# Engineering a nanobody against ribosomal protein bS6

The target was the small ribosomal subunit protein bS6 from a Chloroflexota bacterium.

Target sequence: MAQGETEYEIMVVLHPDIVGEQVDERMAHLRGTLTQHGNDVTEVIDWGRRRLAYPIKQSYEGHYLIAHYDGGADARRDELEQSLLIDEQVLRHLIVRRDH

Starting nanobody, numbered sequentially rather than by an antibody scheme: QVQLVESGGGLVQAGGSLRLSCAASERISSDHPMGWFRQAPGKEREFVAAIQLSLGLTDYADSVKGRFTISRDNNKNTISLQMNSLKPEDTAVYYCAASRSLTVFLREDEIDHWGQGTQVTVSS

Modelled complex:
């Protein structure tokens, strides 16, 4: 029985004022947050700034980060999502399970 | 299981406009990206535009920015591509695509569903 891991992708939309070395700091922070909540991060991708199809929290742009990770038996998705919801620099996030 | 059907292709003079549509046979979650690729004769298929509704994401190839607009009607399970100021270089077969991967906007080999394509021909 596969008890350990399910493959996930998360996209995090950051406030567009995040620039330069702040992006690297946010990428490291995303990796750390995922790991802290029991996930094994395989990749973090900086997709960059994009114009939004509609405004989110009064912003018309967002800075997109993607991470790929495996959720283990100790993964705590609710706590992970709570950490993202209280983060003022995160406009929105989405977790998608990868089926193979 | 999911089938994508494009429509709206045709012949148009340079400077003109066309609107492509793509209908999915089953509902596709607003969490999953959909988009357009194109392939001209003798060339590799290339990314044109993508939309992912739940995150508000749109993305465009540099060659079409400012001229093309992608939109998605979540209630009608369709996406559209408004193509303005068309150039002969836009001549291609346009394919609708859908994926469950958030990275598909950049990697067409991870696309789960392709349409059969619709021809767009721009005459000078």
């Amino acid at each position: 029985m596969a008890q350990g891991e399910t493959e996930y992708e998360i996209m995090v939309v950051l406030h567009p004022d995040i620039v330069g070395e702040q992006v690297d700091e946010r990428m490291a922070h995303l990796r750390g947050t995922l790991t802290q909540h029991g996930n094994d991060v395989t990749e973090v991708i900086d997709w960059g700034r994009r114009r939004l199809a509609y405004p989110i929290k009064q912003s018309y742009e967002g800075h997109y980060l993607i991470a790929h990770y495996d959720g283990g038996a100790d993964a705590r998705r609710d706590e992970l999502e709570q950490s993202l919801l209280i983060d003022e620099q995160v406009l929105r996030h989405l977790i998608v399970r990868r089926d193979h | 299981q999911v089938q994508l059907v494009e429509s709206g292709g045709g012949l148009v003079q340079a400077g003109g406009s066309l609107r492509l549509s793509c209908a999915a046979s089953e509902r596709i979650s607003s969490d999953h990206p959909m988009g357009w690729f194109r392939q001209a004769p003798g060339k590799e298929r290339e990314f044109v535009a993508a939309i992912q509704l739940s995150l508000g994401l749109t993305d465009y190839a540099d060659s079409v920015k400012g001229r093309f607009t992608i939109s998605r009607d979540n209630n009608k399970n369709t996406i559209s591509l408004q193509m303005n100021s068309l150039k002969p270089e836009d001549t291609a077969v346009y394919y609708c695509a859908a994926s469950r991967s958030l990275t598909v906007f950049l990697r067409e080999d991870e696309i789960d569903h392709w349409g059969q394509g619709t021809q767009v021909t721009v005459s000078s």

All structures and effects on binding described here came from computation, and none was measured in an experiment.

## 1. Leu106Met

Relative to the starting design, Leu106Met was predicted to weaken the association with the target greatly. Leu106, in the binder's CDR3 loop, had rested against target Trp47, whereas the methionine mutant could not be placed reliably on the target. Branched leucine may have fitted the indole ring better than the more flexible methionine, but there were no dependable new contacts to compare. The starting sequence remained the working design.

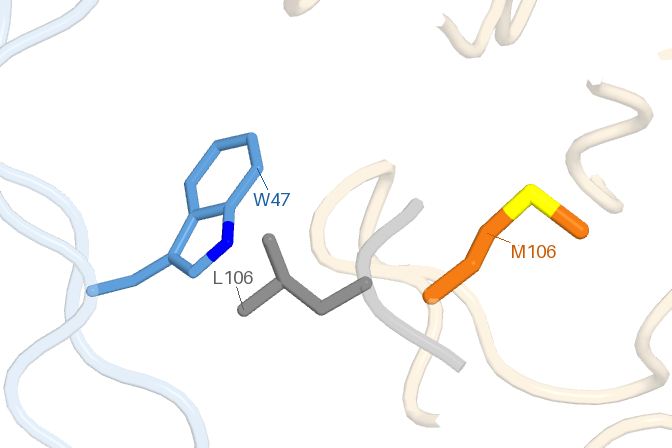
Leu106Met beside target Trp47, with the old side chain in gray, the new one in orange and the target residue in blue. In every panel, a dashed line is a polar contact in that particular model; some don't hold up in repeat predictions, and the text doesn't count them.

## 2. Leu53Tyr

The Leu53Tyr mutant was expected to bind the target more avidly than the working design. Leu53, in CDR2, had offered only a backbone hydrogen bond to target Tyr54. Tyrosine preserved that bond and also packed against the same residue, suggesting that an aromatic partner suited the target's ring. Binder Leu57 lost its contact with target Trp47, apparently an affordable cost. Leu53Tyr was carried forward.

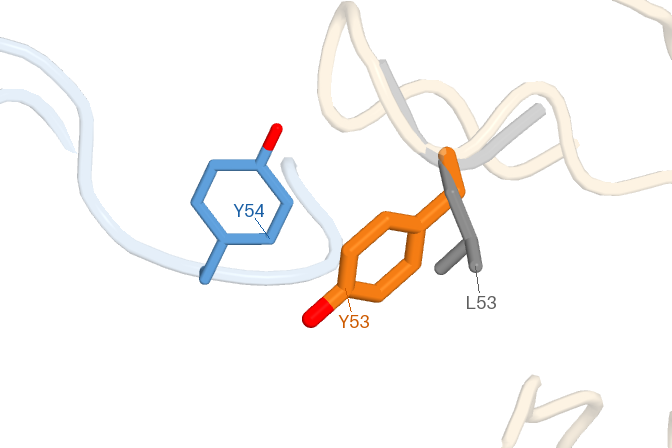
Leu53Tyr beside target Tyr54.

## 3. Val104Phe

The predicted affinity of the Val104Phe mutant, set against the working design, came out ahead. Val104, in CDR3, had made no lasting contact, but phenylalanine lay against Glu9, Ile10, Met11, Leu94 and Val96 on the target's strands. Its broad ring probably covered a largely nonpolar patch that valine was too short to fill.

The binder also shifted. Its Gly56 backbone exchanged a hydrogen bond to target Tyr54 for one to target Tyr64, and its Leu102 met target Leu94, while binder Leu55 and Leu57 left target Val13 and Arg50, respectively. Val104Phe joined the working design.

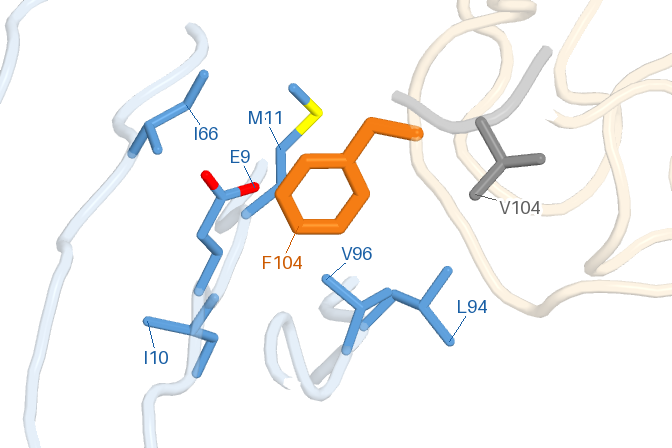
Val104Phe among target Glu9, Ile10, Met11, Ile66, Leu94 and Val96, with the old binder laid onto the new pose.

## 4. Phe104Pro

Phe104Pro looked, frankly, like a large step backward in predicted binding. Of the patch that the phenyl ring had covered, proline reached only target Met11. Binder Leu55 and Gly56 also lost their backbone hydrogen bonds to target Tyr64, and new CDR2 contacts with target Arg50, Arg51 and Tyr54 did not compensate. The smaller packing surface was a likely cause, perhaps compounded by proline's constraint on the backbone. Phe104 stayed.

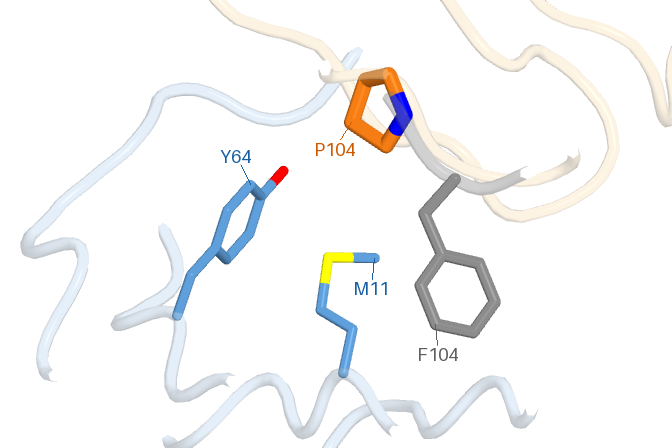
Phe104Pro with target Met11 and Tyr64, the old binder superimposed on the new pose.

## 5. Ile51Leu and Gly56Ala

The computed binding outcome for Ile51Leu with Gly56Ala, compared with the working design, was a gain. Both mutations lay in CDR2. Binder residue 51 only grazed target Ala53, before and after. Binder Ala56 retained glycine's hydrogen bonds, from its backbone to the backbone of target Ala53 and to target Tyr64, and added packing against target Leu52 and Tyr54.

The new methyl group plausibly filled a small space beside this target loop, although neither mutation was tested alone and the credit could not be divided. Both were carried forward.

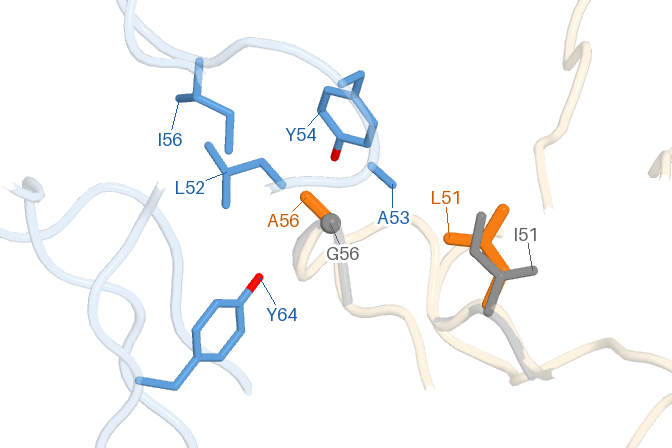
Gly56Ala and Ile51Leu with target Leu52, Ala53, Tyr54, Ile56 and Tyr64.

## 6. Ala56Asp

Introducing Ala56Asp into the binder sharply lowered its predicted affinity for the target. Alanine had nestled against target Leu52 and Tyr54, but aspartate yielded no trustworthy bound arrangement. A carboxylate is costly to remove from water, and it was probably both too polar and too large for this snug site. The working design kept Ala56.

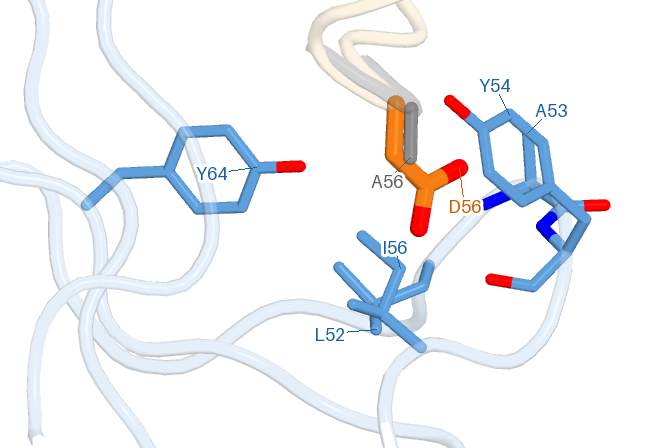
Ala56Asp laid onto the earlier design's pose, with target Leu52, Ala53, Tyr54, Ile56 and Tyr64.

## 7. Thr103Leu

Relative to the working design, Thr103Leu greatly weakened the modelled association. Thr103, in CDR3, had only brushed target Leu94 and Val96, and leucine made similarly marginal contact with target Glu9 and Arg98. Contacts even appeared elsewhere, including binder Leu57 with target Trp47 and binder Leu102 with target Val96. The contacts therefore did not explain the loss. Threonine was retained.

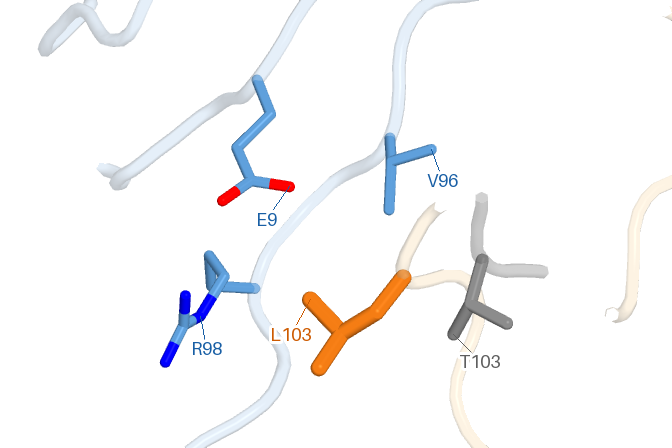
Thr103Leu near target Glu9, Val96 and Arg98.

## 8. Glu108Ala

The Glu108Ala mutant was expected to bind about as well as the working design. Neither side chain at this CDR3 position engaged the target consistently, which probably explained why removing the negative charge mattered so little. The mutation was not adopted.

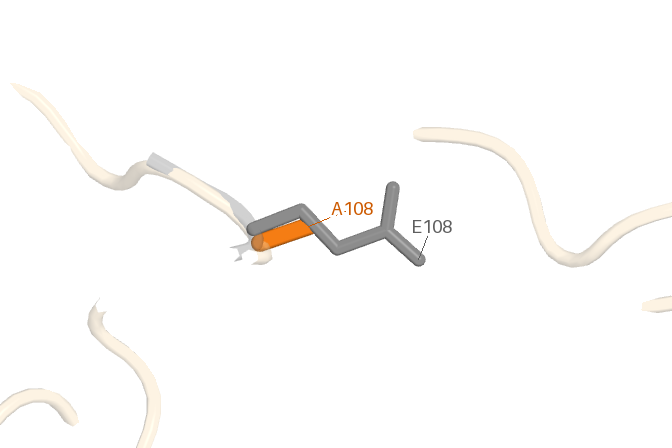
Glu108Ala, with no target residue close enough to be drawn.

## 9. Phe104Leu

The computed affinity of the Phe104Leu mutant came out far behind that of the working design. Leucine left the strand patch around target Met11 and Leu94 and settled against target Trp47. New CDR2 contacts with target Trp47, Tyr54 and Ile56 did not make up the difference. Hydrophobicity alone thus seemed insufficient at binder position 104, where a flat ring apparently fitted better than a branched chain. Phenylalanine remained.

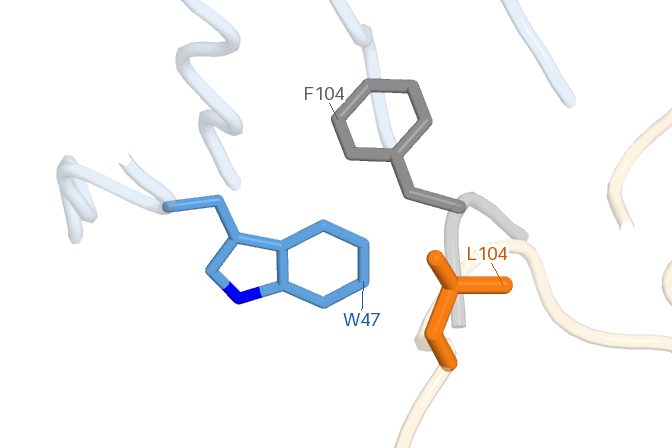
Phe104Leu with target Trp47, the old binder overlaid on the new pose.

## 10. Leu55Met and Leu102Ala

In predicted binding, the mutant combining Leu55Met and Leu102Ala looked like a wash. In CDR2, methionine preserved leucine's packing against target Met11, His93 and Leu94 and its backbone hydrogen bond to target Tyr64, while also reaching target Arg92. In CDR3, shortening Leu102 removed its contact with target Leu94 and left only a light touch on target Val96, while binder Phe105 gained contact with target Ile66. The mutations might have been individually neutral or might have offset each other. Neither was kept.

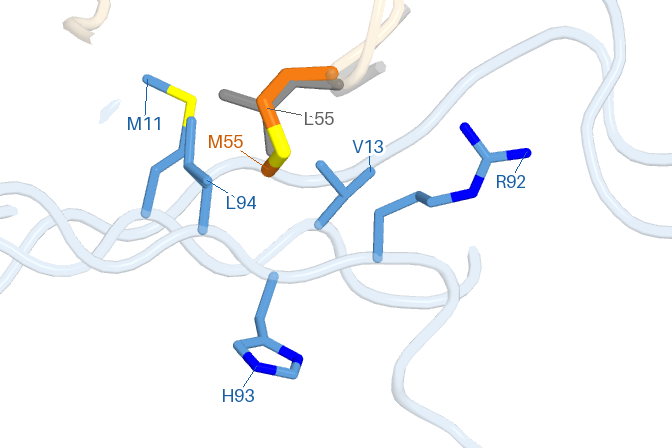
Leu55Met among target Met11, Val13, Arg92, His93 and Leu94.

## 11. Phe104Tyr

With the working design as the point of comparison, the predicted binding outcome for Phe104Tyr was a draw. Tyrosine still packed against target Glu9, Met11, Leu94 and Val96, and it found hydrogen-bonding partners in the target backbone at Glu9, Ile10, Met11 and Leu94. These bonds may merely have repaid the cost of taking the hydroxyl out of water. The result supported the aromatic ring as the important feature, and Phe104 was left in place.

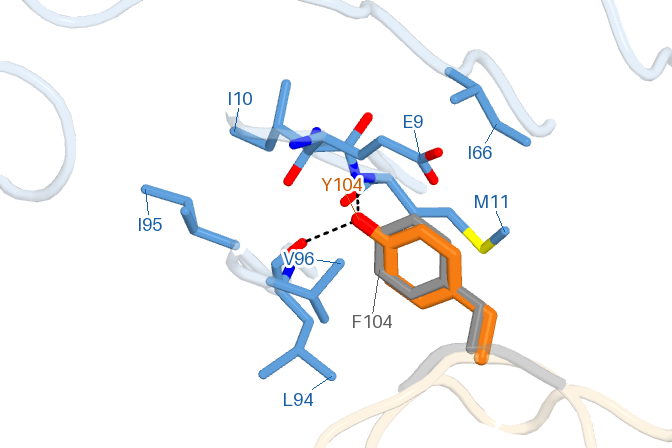
Phe104Tyr among target Glu9, Ile10, Met11, Ile66, Leu94, Ile95 and Val96.

## 12. Phe104Val

Introducing Phe104Val, a return to the starting residue, lowered the binder's computed affinity by a wide margin. Valine held on to only Met11 of the target patch, and binder Leu102 lost contact with target Leu94. A new backbone hydrogen bond from binder Ser54 to target Tyr54 did not rescue the mutant. Like proline and leucine, valine seemed unable to replace an aromatic surface, and it was rejected.

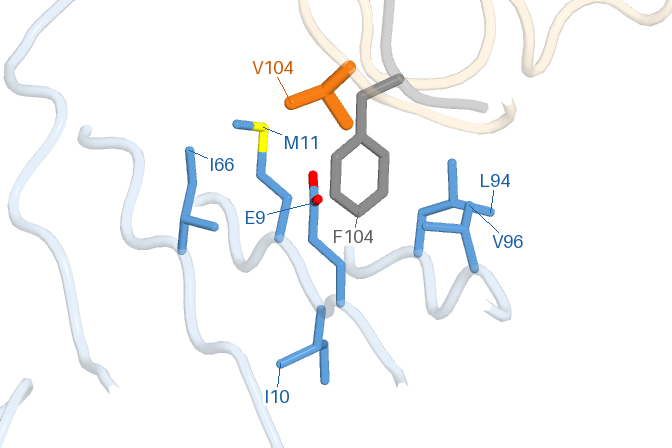
Phe104Val with target Glu9, Ile10, Met11, Ile66, Leu94 and Val96.

## 13. Tyr53Glu

Relative to the working design, Tyr53Glu was predicted to weaken the association severely. Glutamate kept the backbone hydrogen bond to target Tyr54 but, like the original leucine, did not pack against it. The binder moved, its Thr58 leaving target Ala53 and its Phe104 leaving target Glu9 and Ile10, although new contacts included a salt bridge from binder Asp59 to target Arg50. The aromatic pairing may therefore have helped to seat both loops. Tyr53 was retained.

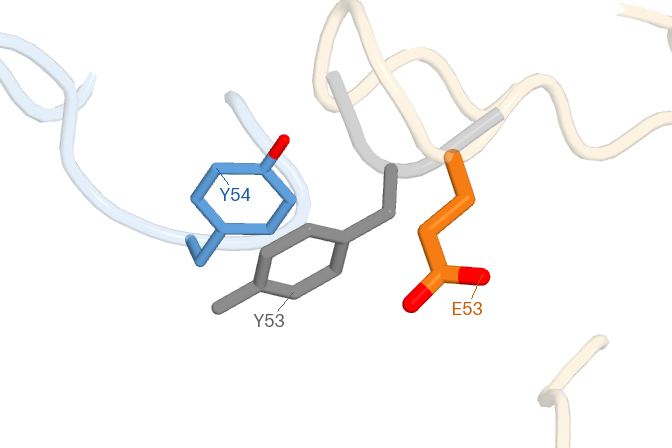
Tyr53Glu beside target Tyr54.

## 14. Leu57Gln

The Leu57Gln mutant was expected to bind far less avidly than the working design. Leu57, in CDR2, had lain against target Met11 and Tyr64, whereas glutamine merely skimmed target Arg50, Arg51 and Tyr64. The binder changed position, and its Thr58 lost contact with target Ala53. Salt bridges formed from binder Asp59 to target Arg50 and from binder Glu110 to target Arg98, but these apparently could not replace the nonpolar packing given up with leucine. The mutation was discarded.

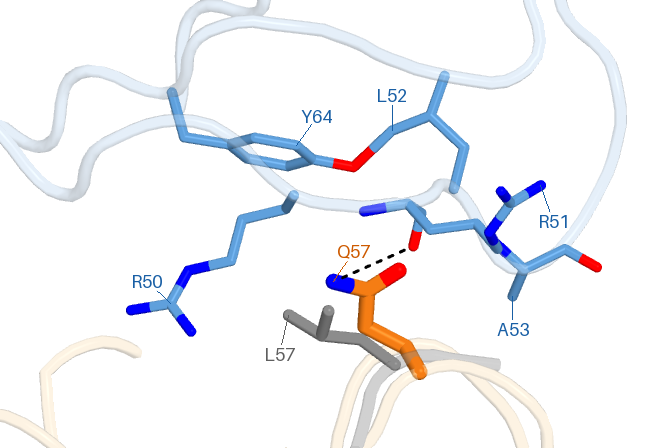
Leu57Gln with target Arg50, Arg51, Leu52, Ala53 and Tyr64, the old binder laid onto the new pose.

## 15. Ser54Ala

The modelled affinity of the Ser54Ala mutant, set against the working design, came out roughly even. Binder Ser54, in CDR2, had made a backbone hydrogen bond to target Arg92, while alanine only lightly touched target Tyr54 and Arg92. Neither that bond nor the serine hydroxyl seemed to contribute much. The working design was unchanged.

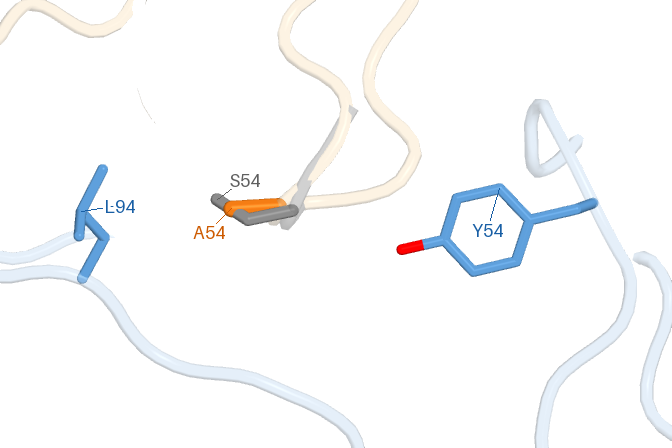
Ser54Ala near target Tyr54 and Leu94.

## 16. Ala56Leu

Ala56Leu looked like a step backward for predicted binding. Leucine maintained alanine's backbone hydrogen bonds and its packing against target Leu52 and Tyr54, and it extended to target Ile56. However, binder Tyr53 lost its backbone hydrogen bond to target Tyr54. The extra bulk may have crowded the neighbouring backbone, though it was tolerated better than aspartate had been. Alanine stayed.

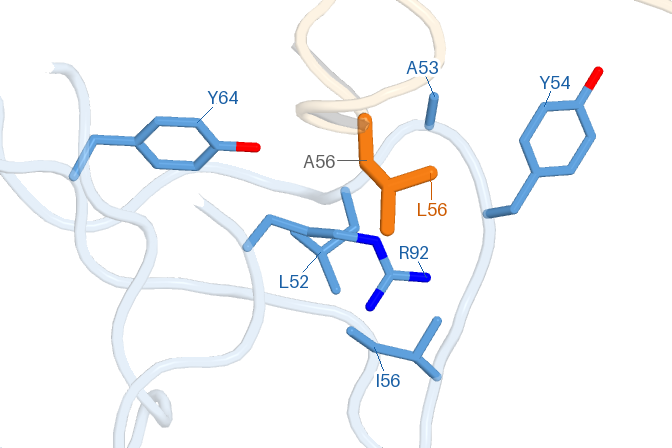
Ala56Leu among target Leu52, Ala53, Tyr54, Ile56, Tyr64 and Arg92.

## 17. Leu55Met and Ile111Tyr

The computed binding outcome for Leu55Met with Ile111Tyr, judged against the working design, was a loss. Methionine kept leucine's contacts and added target Val13 and Arg92, while CDR3 residue 111 made no persistent contact in either form. The binder shifted and gained polar contacts with target Glu9, Arg50 and Tyr54, but its Phe104 no longer packed against target Glu9, Ile10 and Met11.

That displacement of the ring was a plausible cause. Leu55Met had also appeared in a neutral pair, but without single mutants neither change could be blamed. Both were dropped.

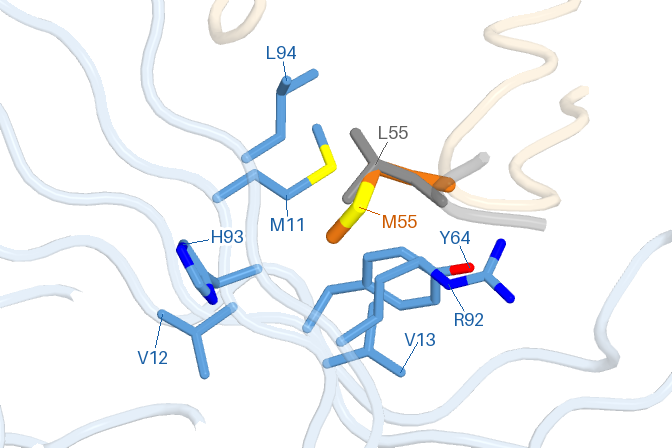
Leu55Met with target Met11, Val12, Val13, Tyr64, Arg92, His93 and Leu94.

## 18. Asp31Ser

Introducing Asp31Ser into the binder left its predicted affinity about the same. Asp31, in CDR1, had leaned on target Leu94, which the shorter serine scarcely reached. A contact between a charged side chain and a nonpolar one had probably offered little to lose. The mutation was not carried forward.

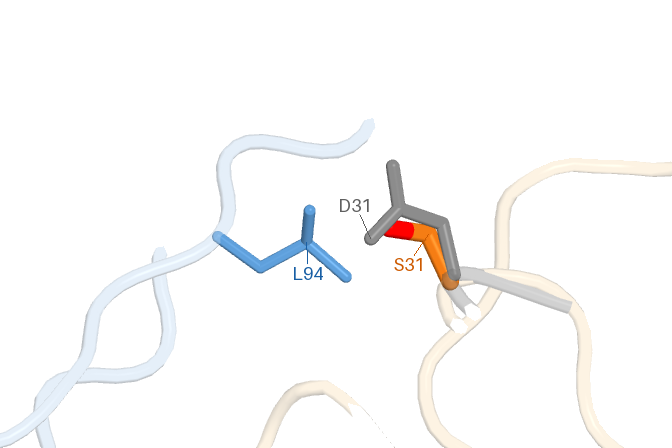
Asp31Ser beside target Leu94.

## The final design and the target's preferences

The best design overall was mutant 5, which carried Ile51Leu, Leu53Tyr, Gly56Ala and Val104Phe. It was predicted to bind far better than the starting nanobody, and its interface was modelled with confidence.

Final sequence: QVQLVESGGGLVQAGGSLRLSCAASERISSDHPMGWFRQAPGKEREFVAALQYSLALTDYADSVKGRFTISRDNNKNTISLQMNSLKPEDTAVYYCAASRSLTFFLREDEIDHWGQGTQVTVSS

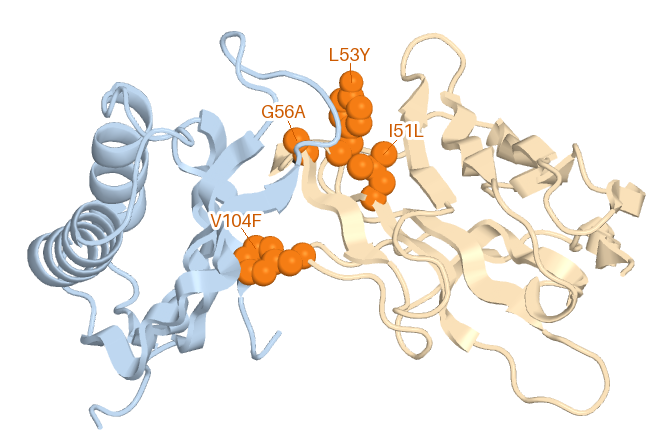
The whole final complex, with the target in pale blue, the binder in pale orange and the side chains that differ from the start as orange spheres.

The predictions favored a binder that gripped the target's strands and the loop around target Tyr54 through nonpolar packing and backbone hydrogen bonds. In CDR3, they called for phenylalanine or tyrosine at position 104, lying across target Glu9, Met11, Leu94 and Val96. In CDR2, they favored tyrosine at 53 against target Tyr54, a small side chain such as alanine at 56 against the same loop, and leucine at 57 against target Met11 and Tyr64. Binder Leu55 and Phe105 supplied further packing, although neither was tested alone, while binder positions 31, 54 and 108 tolerated smaller residues.

The changes to avoid, according to the predictions, were nonaromatic residues at binder position 104, negative charge at 53 or 56, extra bulk at 56 and a polar amide at 57. Thr103Leu and Leu106Met were also strongly disfavored, for less evident reasons. New salt bridges and hydrogen bonds elsewhere did not restore predicted binding when the central packing was disturbed.